Researcher: The target is a BON domain-containing protein from Pirellulales.
Target sequence: MNPSMERTGTISSNRVAEAARARLRNHPHPPIQEISCECDTEGRLVLRGRLPSYYLKQLAQTAVARLPGVEQVLNETEVVRRTV
Starting nanobody, the first incumbent: QVQLQESGGGLVQAGGSLRLSCAASGTGGNYLWSGWYRQAPGKERELVASIDNGGEPEYADSVKGRFTISRDNAKNTVYLQMNSLKPEDTAVYYCAVLAPLRGRKGTSKRYWGQGTQVTVSS

A model of the two together, with the target as the first chain:
């Protein structure tokens, strides 16, 4: 049984997801560093996590979209505003 | 839905200049991000320059000070001014944009142009 051999497309997706995670981890805005990403079954790079503003939600998306292997992004991050 | 047309490539001697253009059509004009990539034979495609919605540019270290990205919103066009060209700049240059995909909530898609050849001879 060679399930790993059928991961050739998954291996490419994992490499892109690892590069995207590195971009997020190294992002200058700390909340973006906590955002996770992975490829879904449709080949989209899916972002998840919590962010304090819509501005940061947009920044997280553009940070990963700059990678040449990222063709589609699903942004599932939640904007959670702090109460005073 | 989005169509990108690059132009401005060609053959130039080292030290010369070229200006690439990328005209976008077929959308509501709502691009989140635009960029130029290049790919030399046998190498991976690399980001050369990008510009976001706010007009903030970003450049690869290898082109800083020589290349300038800009955007003309009235023409829906992104430019790459390439000065002081070197033989190692030889590649196919691709325009790309990121735009929301209608009908797929929360999803954005990258669209690519067909590419334009830049050849820098010594």
């Amino acid at each position: 049984m060679n399930p790993s051999m059928e991961r050739t497309g998954t291996i490419s997706s994992n490499r892109v997801a690892e590069a995207a995670r590195a971009r997020l981890r190294n992002h200058p805005h700390p909340p973006i560093q906590e955002i996770s990403c992975e490829c879904d079954t449709e080949g989209r790079l899916v972002l998840r996590g919590r962010l304090p503003s819509y501005y940061l939600k947009q920044l997280a998306q553009t940070a990963v979209a700059r990678l040449p292997g990222v063709e589609q992004v699903l942004n599932e991050t939640e904007v959670v505003r702090r109460t005073v | 839905q989005v169509q990108l047309q690059e132009s401005g490539g060609g053959l130039v001697q080292a030290g010369g200049s070229l200006r690439l253009s990328c005209a976008a059509s077929g959308t509501g004009g709502n691009y989140l991000w635009s960029g130029w990539y290049r790919q030399a034979p046998g190498k991976e495609r690399e980001l050369v320059a990008s510009i976001d919605n706010g007009g903030e540019p970003e450049y690869a270290d290898s082109v800083k000070g020589r290349f300038t990205i800009s955007r003309d919103n009235a023409k829906n066009t992104v430019y790459l001014q390439m000065n002081s060209l070197k033989p190692e700049d030889t590649a196919v240059y691709y325009c790309a944009v990121l735009a929301p995909l209608r009908g797929r909530k929360g999803t954005s898609k990258r669209y690519w142009g067909q590419g334009t050849q830049v050849t820098v001879s010594s």
Both the structures and the binding outcomes discussed here are computed predictions, not laboratory measurements. The first trial is Arg104His, in the binder's CDR3, counting residues sequentially along each chain. What does it do?

Modeller: It ranks level with the incumbent, which stays as it is. In the incumbent, binder Arg104 forms a salt bridge with target Glu42 but also sits near target Arg44, a like charge. His104 makes no steady contact with the target. Perhaps the attraction and the repulsion roughly cancel, so that little is lost when both go.

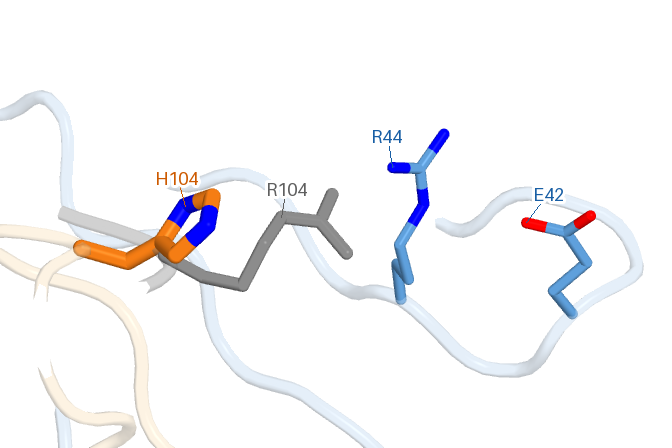
Close-up of Arg104His, with the old side chain in gray, the new one in orange, and target residues Glu42 and Arg44 in blue. Each close-up shows one of several predicted models, with close polar atoms joined by dashes; the text counts only contacts that most of the models share.

Researcher: Ser108Thr is also in CDR3, and it adds just one methyl group. How does it fare?

Modeller: It is far inferior by the score, so Ser108 is kept. That serine hydrogen-bonds to target Gln61 through its side chain and pairs backbone to backbone with Val73, on a strand of the target. With Thr108, the model gives no placement that can be trusted. The extra bulk may not fit at this spot, though that is only an inference.

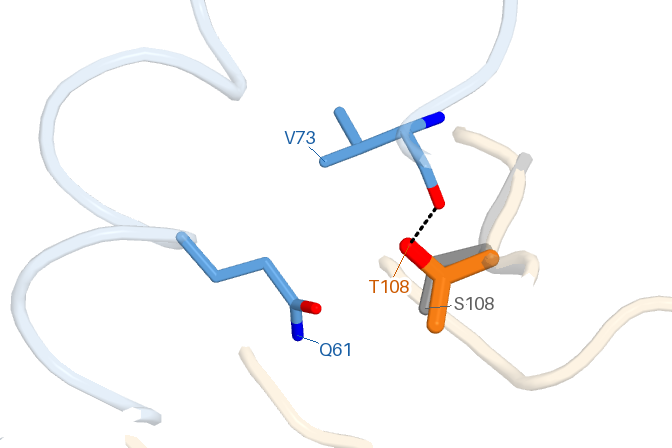
Close-up of Ser108Thr, with target residues Gln61 and Val73.

Researcher: The next trial pairs two substitutions, Glu58Tyr in CDR2 and Leu98Tyr in CDR3. What is the result?

Modeller: The pair is predicted to bind more weakly than the incumbent, and neither substitution is carried forward. Binder Glu58 forms a salt bridge with target Arg66 and lies against it; Tyr58 still lies against Arg66 but has no charge to offer. Leu98 rests on target Ala65, while Tyr98 reaches Gln61, Ala65 and Val73. The lost salt bridge is a plausible cause, but the trial cannot divide the blame between the two changes.

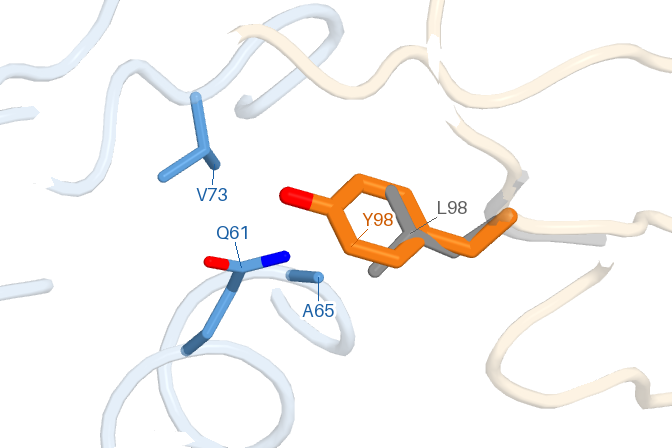
Close-up of Leu98Tyr, with target residues Gln61, Ala65 and Val73.

Researcher: What about Glu58Arg, which reverses the charge at that CDR2 position?

Modeller: By the score it is far inferior, and Glu58 remains. The salt bridge with target Arg66 cannot survive the swap, and the model finds no dependable position for Arg58. Two positive charges facing each other would be expected to repel, which fits the size of the drop.

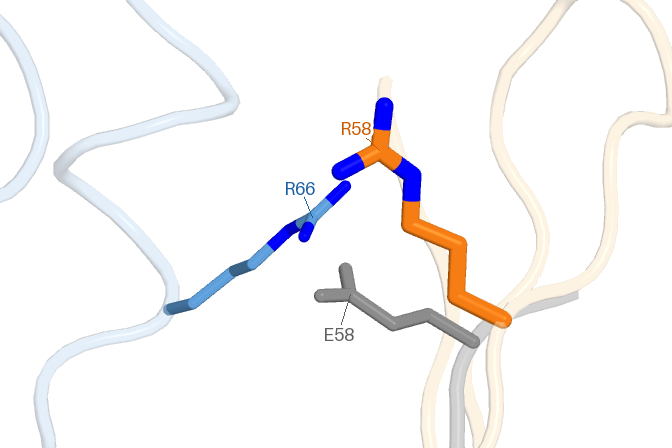
Close-up of Glu58Arg, with target residue Arg66.

Researcher: Thr107Tyr puts a large aromatic ring into CDR3. Does the incumbent change?

Modeller: No; the variant is inferior by the score. Thr107 hydrogen-bonds to target Arg44. Tyr107 gives that up and instead lies against Arg44 and Leu74. The new contact evidently doesn't compensate in the model, possibly because the ring is bulky for this site.

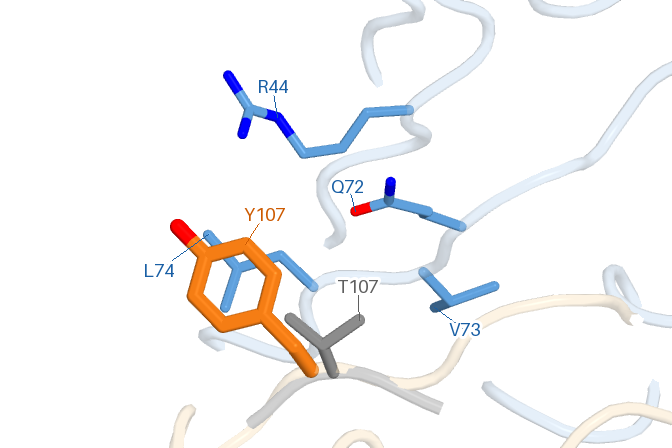
Close-up of Thr107Tyr, with target residues Arg44, Gln72, Val73 and Leu74.

Researcher: Arg110Trp lies near the end of CDR3. How does tryptophan compare with arginine there?

Modeller: It is predicted to bind much more weakly, and Arg110 stays. The arginine side chain hydrogen-bonds to the target's backbone at Ala65 and Leu67 and lies against Arg66 and Glu71, while its own backbone pairs with that of Glu71. Trp110 has no reliable placement. Tryptophan has no positive charge to set beside Glu71, a likely part of the loss.

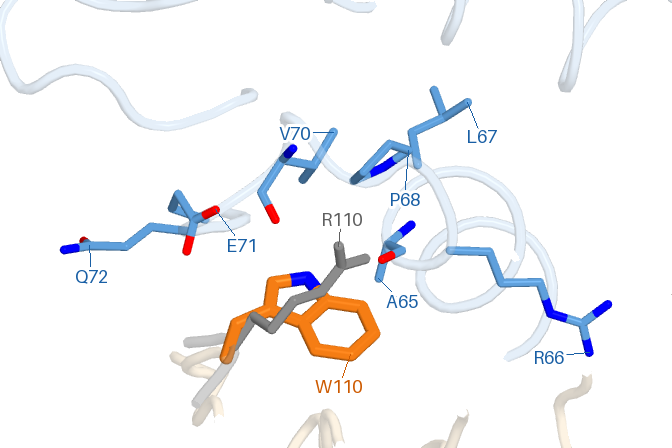
Close-up of Arg110Trp, the variant laid onto the earlier design's pose, with target residues Ala65, Arg66, Leu67, Pro68, Val70, Glu71 and Gln72.

Researcher: And Arg110Tyr, which is aromatic too but carries a hydroxyl group?

Modeller: Again the variant falls far below the incumbent. The same arginine contacts are at stake, and Tyr110 cannot be placed with confidence either. A hydroxyl group is polar but uncharged, so it seems a poor stand-in for arginine's long, charged side chain.

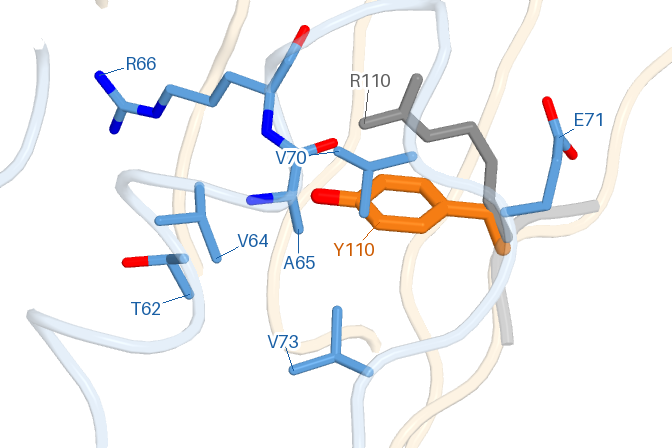
Close-up of Arg110Tyr, the variant laid onto the earlier design's pose, with target residues Thr62, Val64, Ala65, Arg66, Val70, Glu71 and Val73.

Researcher: Gly106Leu gives a CDR3 glycine a greasy side chain. What follows?

Modeller: The variant is inferior by the score, and the glycine is retained. Gly106 pairs backbone to backbone with target Asn75, on a strand. The model is unsure where Leu106 goes, so that pairing can no longer be counted on. A side chain where there was none may disturb it.

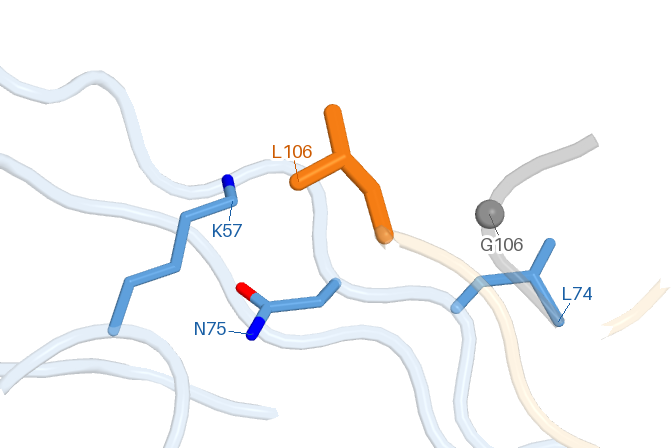
Close-up of Gly106Leu, with target residues Lys57, Leu74 and Asn75.

Researcher: Ser50Glu places an acid in CDR2. Is it superior to the incumbent?

Modeller: Far from it: the predicted binding is much weaker. Ser50 only grazes target Arg66, and Glu50 has no trustworthy placement. An acid near an arginine might look promising on charge alone, so the contacts leave this result unexplained.

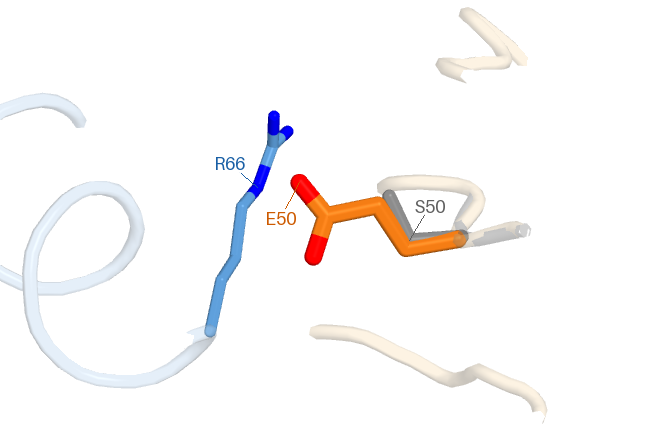
Close-up of Ser50Glu, the variant laid onto the earlier design's pose, with target residue Arg66.

Researcher: Another pair, both in CDR3: Thr107Trp with Lys109Met. What happens?

Modeller: Together they are inferior by the score, and the incumbent holds. Trp107 trades the hydrogen bond to target Arg44 for broad contact with Arg44, Gln72, Val73 and Leu74. Met109 lies against Gln72, just as Lys109 does. More contact does not mean a better prediction here. The bulk of Trp107 could be at fault, as with Tyr107, but the pair does not isolate it.

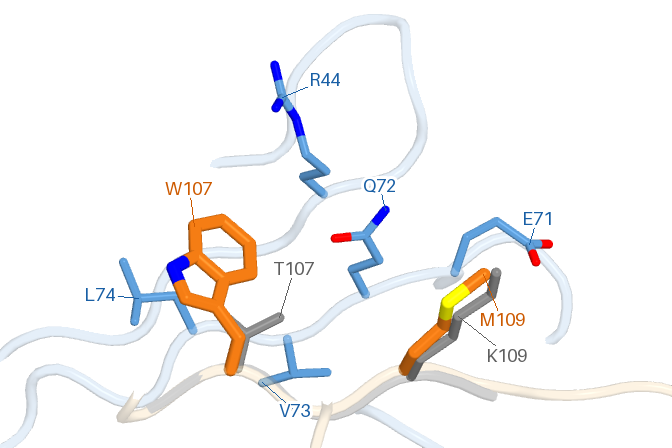
Close-up of Thr107Trp and Lys109Met, with target residues Arg44, Glu71, Gln72, Val73 and Leu74.

Researcher: Arg104Ser and Ser108Gly come together in the next trial. How do they rank?

Modeller: Below the incumbent, so both are dropped. At stake are Arg104's salt bridge with target Glu42 and Ser108's bonds to Gln61 and Val73, and neither new residue is placed reliably. Glycine has no side chain to hydrogen-bond with Gln61, which may contribute, but the two effects cannot be separated.

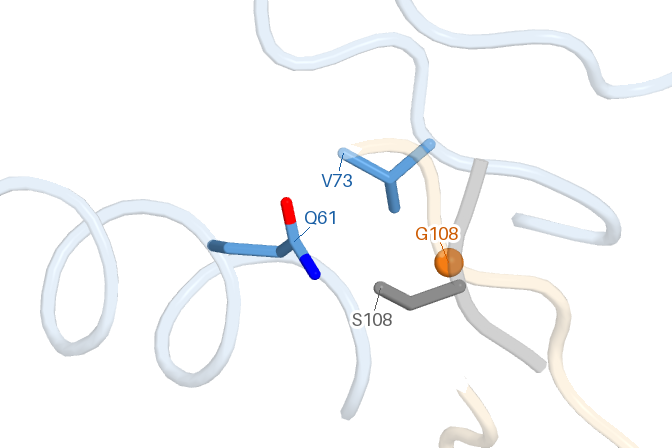
Close-up of Ser108Gly, with target residues Gln61 and Val73.

Researcher: Gly54Tyr is in CDR2. What does a tyrosine do there?

Modeller: It is superior by the score, and the design carrying Tyr54 becomes the incumbent. Gly54 makes no steady contact with the target, whereas Tyr54 lies against target Tyr55 and Gln58, on a helix. Binder Leu98 also gains contact with Gln61. An aromatic side chain probably helps by covering a surface that glycine leaves bare.

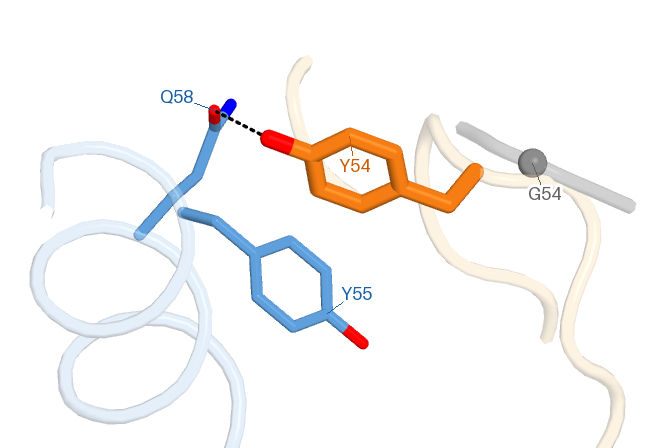
Close-up of Gly54Tyr, with target residues Tyr55 and Gln58.

Researcher: With Tyr54 in place, Arg110Pro returns to the end of CDR3. What is the outcome?

Modeller: The variant is predicted to bind far more weakly, and Arg110 is kept. In this incumbent, its side chain hydrogen-bonds to the target's backbone at Ala65, Leu67 and Val70, and it still pairs with and lies against Glu71. Pro110 has no confident placement. Like tryptophan and tyrosine, proline lacks the charged side chain that makes those bonds.

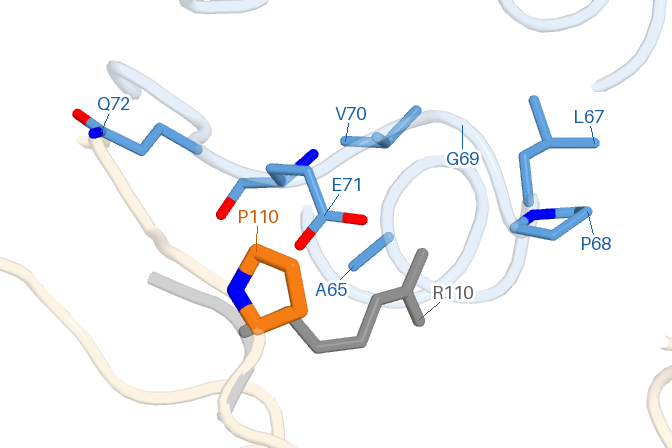
Close-up of Arg110Pro, the variant laid onto the earlier design's pose, with target residues Ala65, Leu67, Pro68, Gly69, Val70, Glu71 and Gln72.

Researcher: What does Ser108Phe do in CDR3?

Modeller: It is inferior by the score, so the serine stays. Phe108 has only marginal contact with target Gln61 and Val73, where Ser108 hydrogen-bonds to both. The whole binder also shifts: Tyr54 loses Tyr55, Leu98 loses Gln61, and Thr107 loses its bond to Arg44. A large ring seems too big for this position.

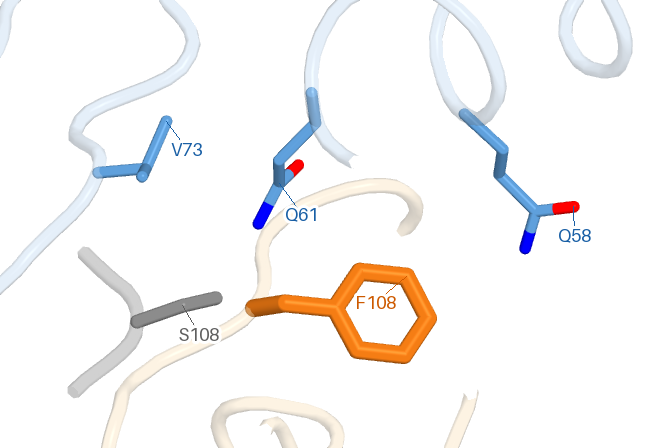
Close-up of Ser108Phe, with target residues Gln58, Gln61 and Val73.

Researcher: Thr107Leu brings an aliphatic side chain to that CDR3 position. Does it change the ranking?

Modeller: Yes, it is predicted to bind more tightly, and Leu107 joins Tyr54 in the incumbent. The hydrogen bond to target Arg44 goes, and Leu107 lies against Leu74 instead. Nearby, binder Arg104 swaps its salt bridge with Glu42 for one with Glu76 and also touches Leu74. A compact greasy side chain meeting a leucine is a reasonable explanation, and it fits the poorer showing of the bulkier Tyr107.

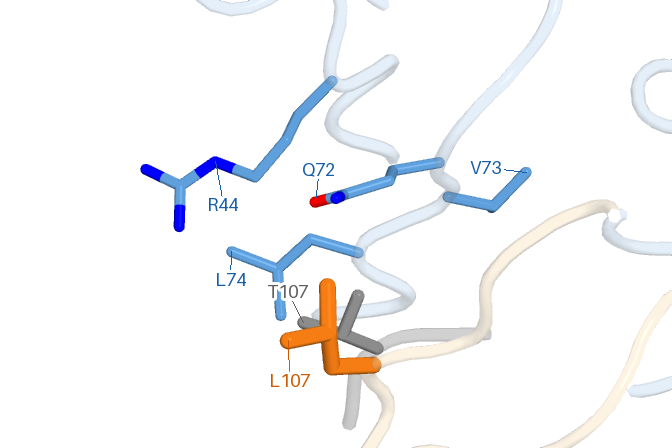
Close-up of Thr107Leu, with target residues Arg44, Gln72, Val73 and Leu74.

Researcher: Gly106Glu adds an acid next to Leu107. What does the model say?

Modeller: The variant is inferior by the score and is not carried forward. Glu106 keeps the backbone pairing with target Asn75, lies against it, and gains a salt bridge with Lys57. Meanwhile binder Arg104 loses its contacts with Leu74 and Glu76. Those losses may outweigh the new salt bridge.

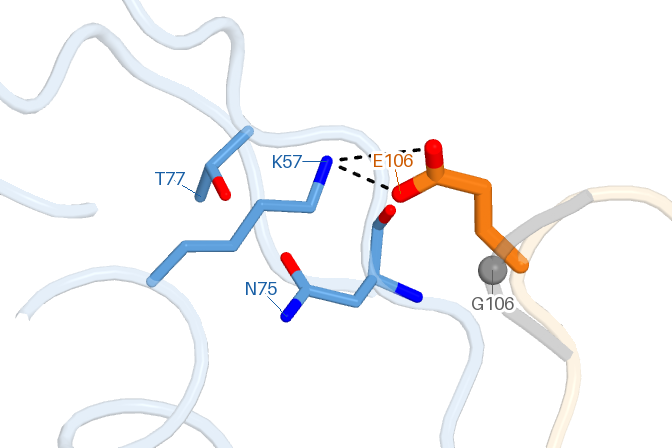
Close-up of Gly106Glu, with target residues Lys57, Asn75 and Thr77.

Researcher: Would the shorter acid, Gly106Asp, do any better against the same incumbent?

Modeller: It too is predicted to bind more weakly than the incumbent. Asp106 keeps the backbone pairing with target Asn75 but adds no contact of its own. Binder Leu47 gains contact with Arg66, while Arg104 again loses Leu74 and Glu76. As with Glu106, the disturbance around Arg104 is a possible reason.

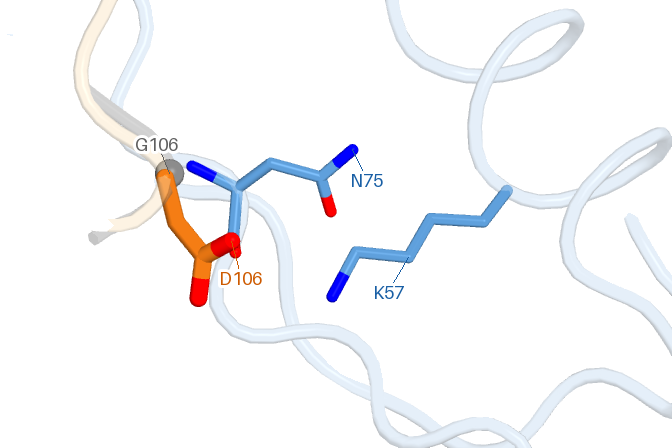
Close-up of Gly106Asp, with target residues Lys57 and Asn75.

Researcher: Now Trp33Leu in CDR1 is combined with Gly106Glu in CDR3. How does the pair rank?

Modeller: The pair is superior by the score and becomes the incumbent. Trp33 lies against target Thr62 and Arg66; Leu33 touches both and also Ala65. Binder Ser50 now hydrogen-bonds to Arg66 through both backbone and side chain, and Tyr37 lies against Arg66. Glu106 keeps its pairing with Asn75, without the salt bridge to Lys57, and Arg104 still loses Leu74 and Glu76. Since Gly106Glu alone is inferior, Trp33Leu probably matters, perhaps because a smaller side chain allows a closer fit. It is never tested alone, however, so the gain belongs to the pair.

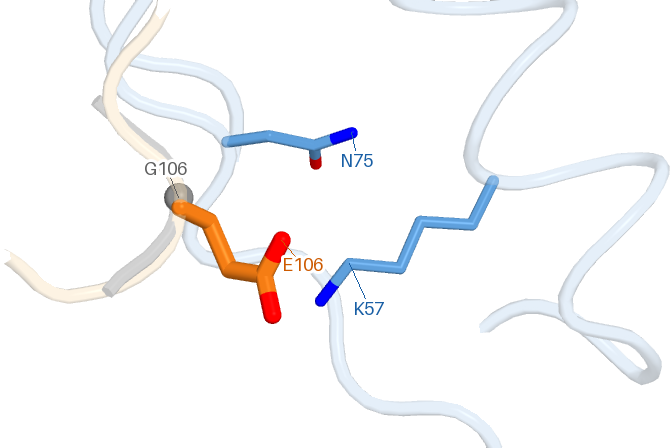
Close-up of Gly106Glu in the trial that also carries Trp33Leu, with target residues Lys57 and Asn75.

Researcher: And Ala99Ile with Ser108Ala, both in CDR3?

Modeller: The score barely separates this pair from the incumbent, which is left unchanged. Neither Ala99 nor Ile99 has steady contact with the target. Ala108 loses the side-chain hydrogen bond to target Gln61 but keeps the backbone pairing with Val73. That bond to Gln61 may therefore be worth little, unless Ile99 offsets its loss.

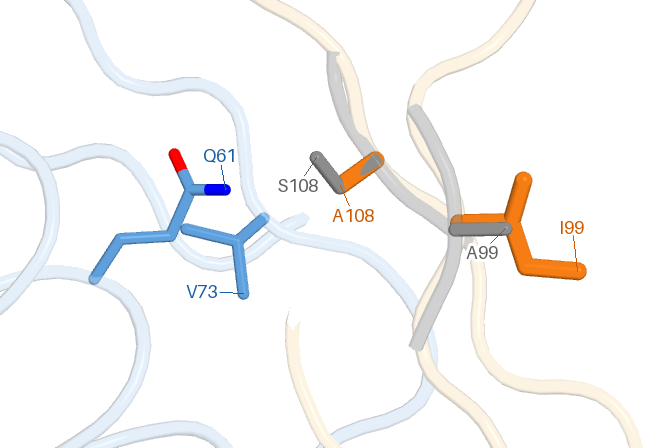
Close-up of Ser108Ala and Ala99Ile, with target residues Gln61 and Val73.

Researcher: Which design is the overall best, then?

Modeller: It is the incumbent carrying Trp33Leu, Gly54Tyr, Gly106Glu and Thr107Leu, and it is far superior to the starting design by the score.
Final sequence: QVQLQESGGGLVQAGGSLRLSCAASGTGGNYLLSGWYRQAPGKERELVASIDNYGEPEYADSVKGRFTISRDNAKNTVYLQMNSLKPEDTAVYYCAVLAPLRGRKELSKRYWGQGTQVTVSS

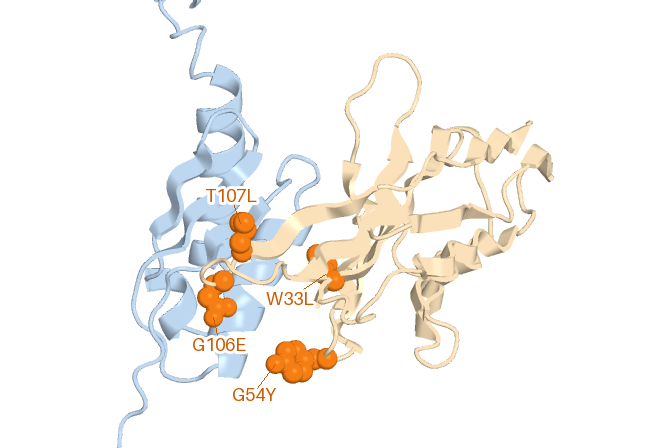
The whole final complex, with the target in pale blue, the binder in pale orange, and the side chains that differ from the start as orange spheres.

Researcher: What does this target want from a binder?

Modeller: The predictions favor building around target Arg66. In the final model, binder Asp52 and Glu58 both form salt bridges with it, and Glu58 reaches Arg23 as well. Position 58 should stay acidic: arginine is far inferior, and tyrosine does poorly, though only in a pair. Ser50 also bonds to Arg66 and is best left alone, since glutamate there is strongly disfavored.

Arg110 is the clearest position to keep. It needs a long, positively charged side chain to reach the target's backbone and sit by Glu71, and tryptophan, tyrosine and proline all fail badly.

Along the target's strand, position 108 calls for something small. Serine works and alanine appears tolerable, while threonine and phenylalanine are inferior; glycine is too, though alongside Arg104Ser. Position 107 favors compact, greasy leucine against Leu74 over tyrosine, and probably over tryptophan. Position 106 needs care: leucine, aspartate and glutamate are each inferior alone, and glutamate is favored only together with Leu33.

On the target's helices, tyrosine at position 54 is a clear gain over glycine, covering Tyr55 and Gln58. Leucine at 33 looks promising near Thr62, Ala65 and Arg66, with the doubt that it is seen only beside Glu106. Position 104 is more forgiving, since histidine ranks level with arginine in the starting design.

What to avoid, then, is positive charge facing Arg66, bulk at 108, and the assumption that more contact or an extra salt bridge must improve the prediction.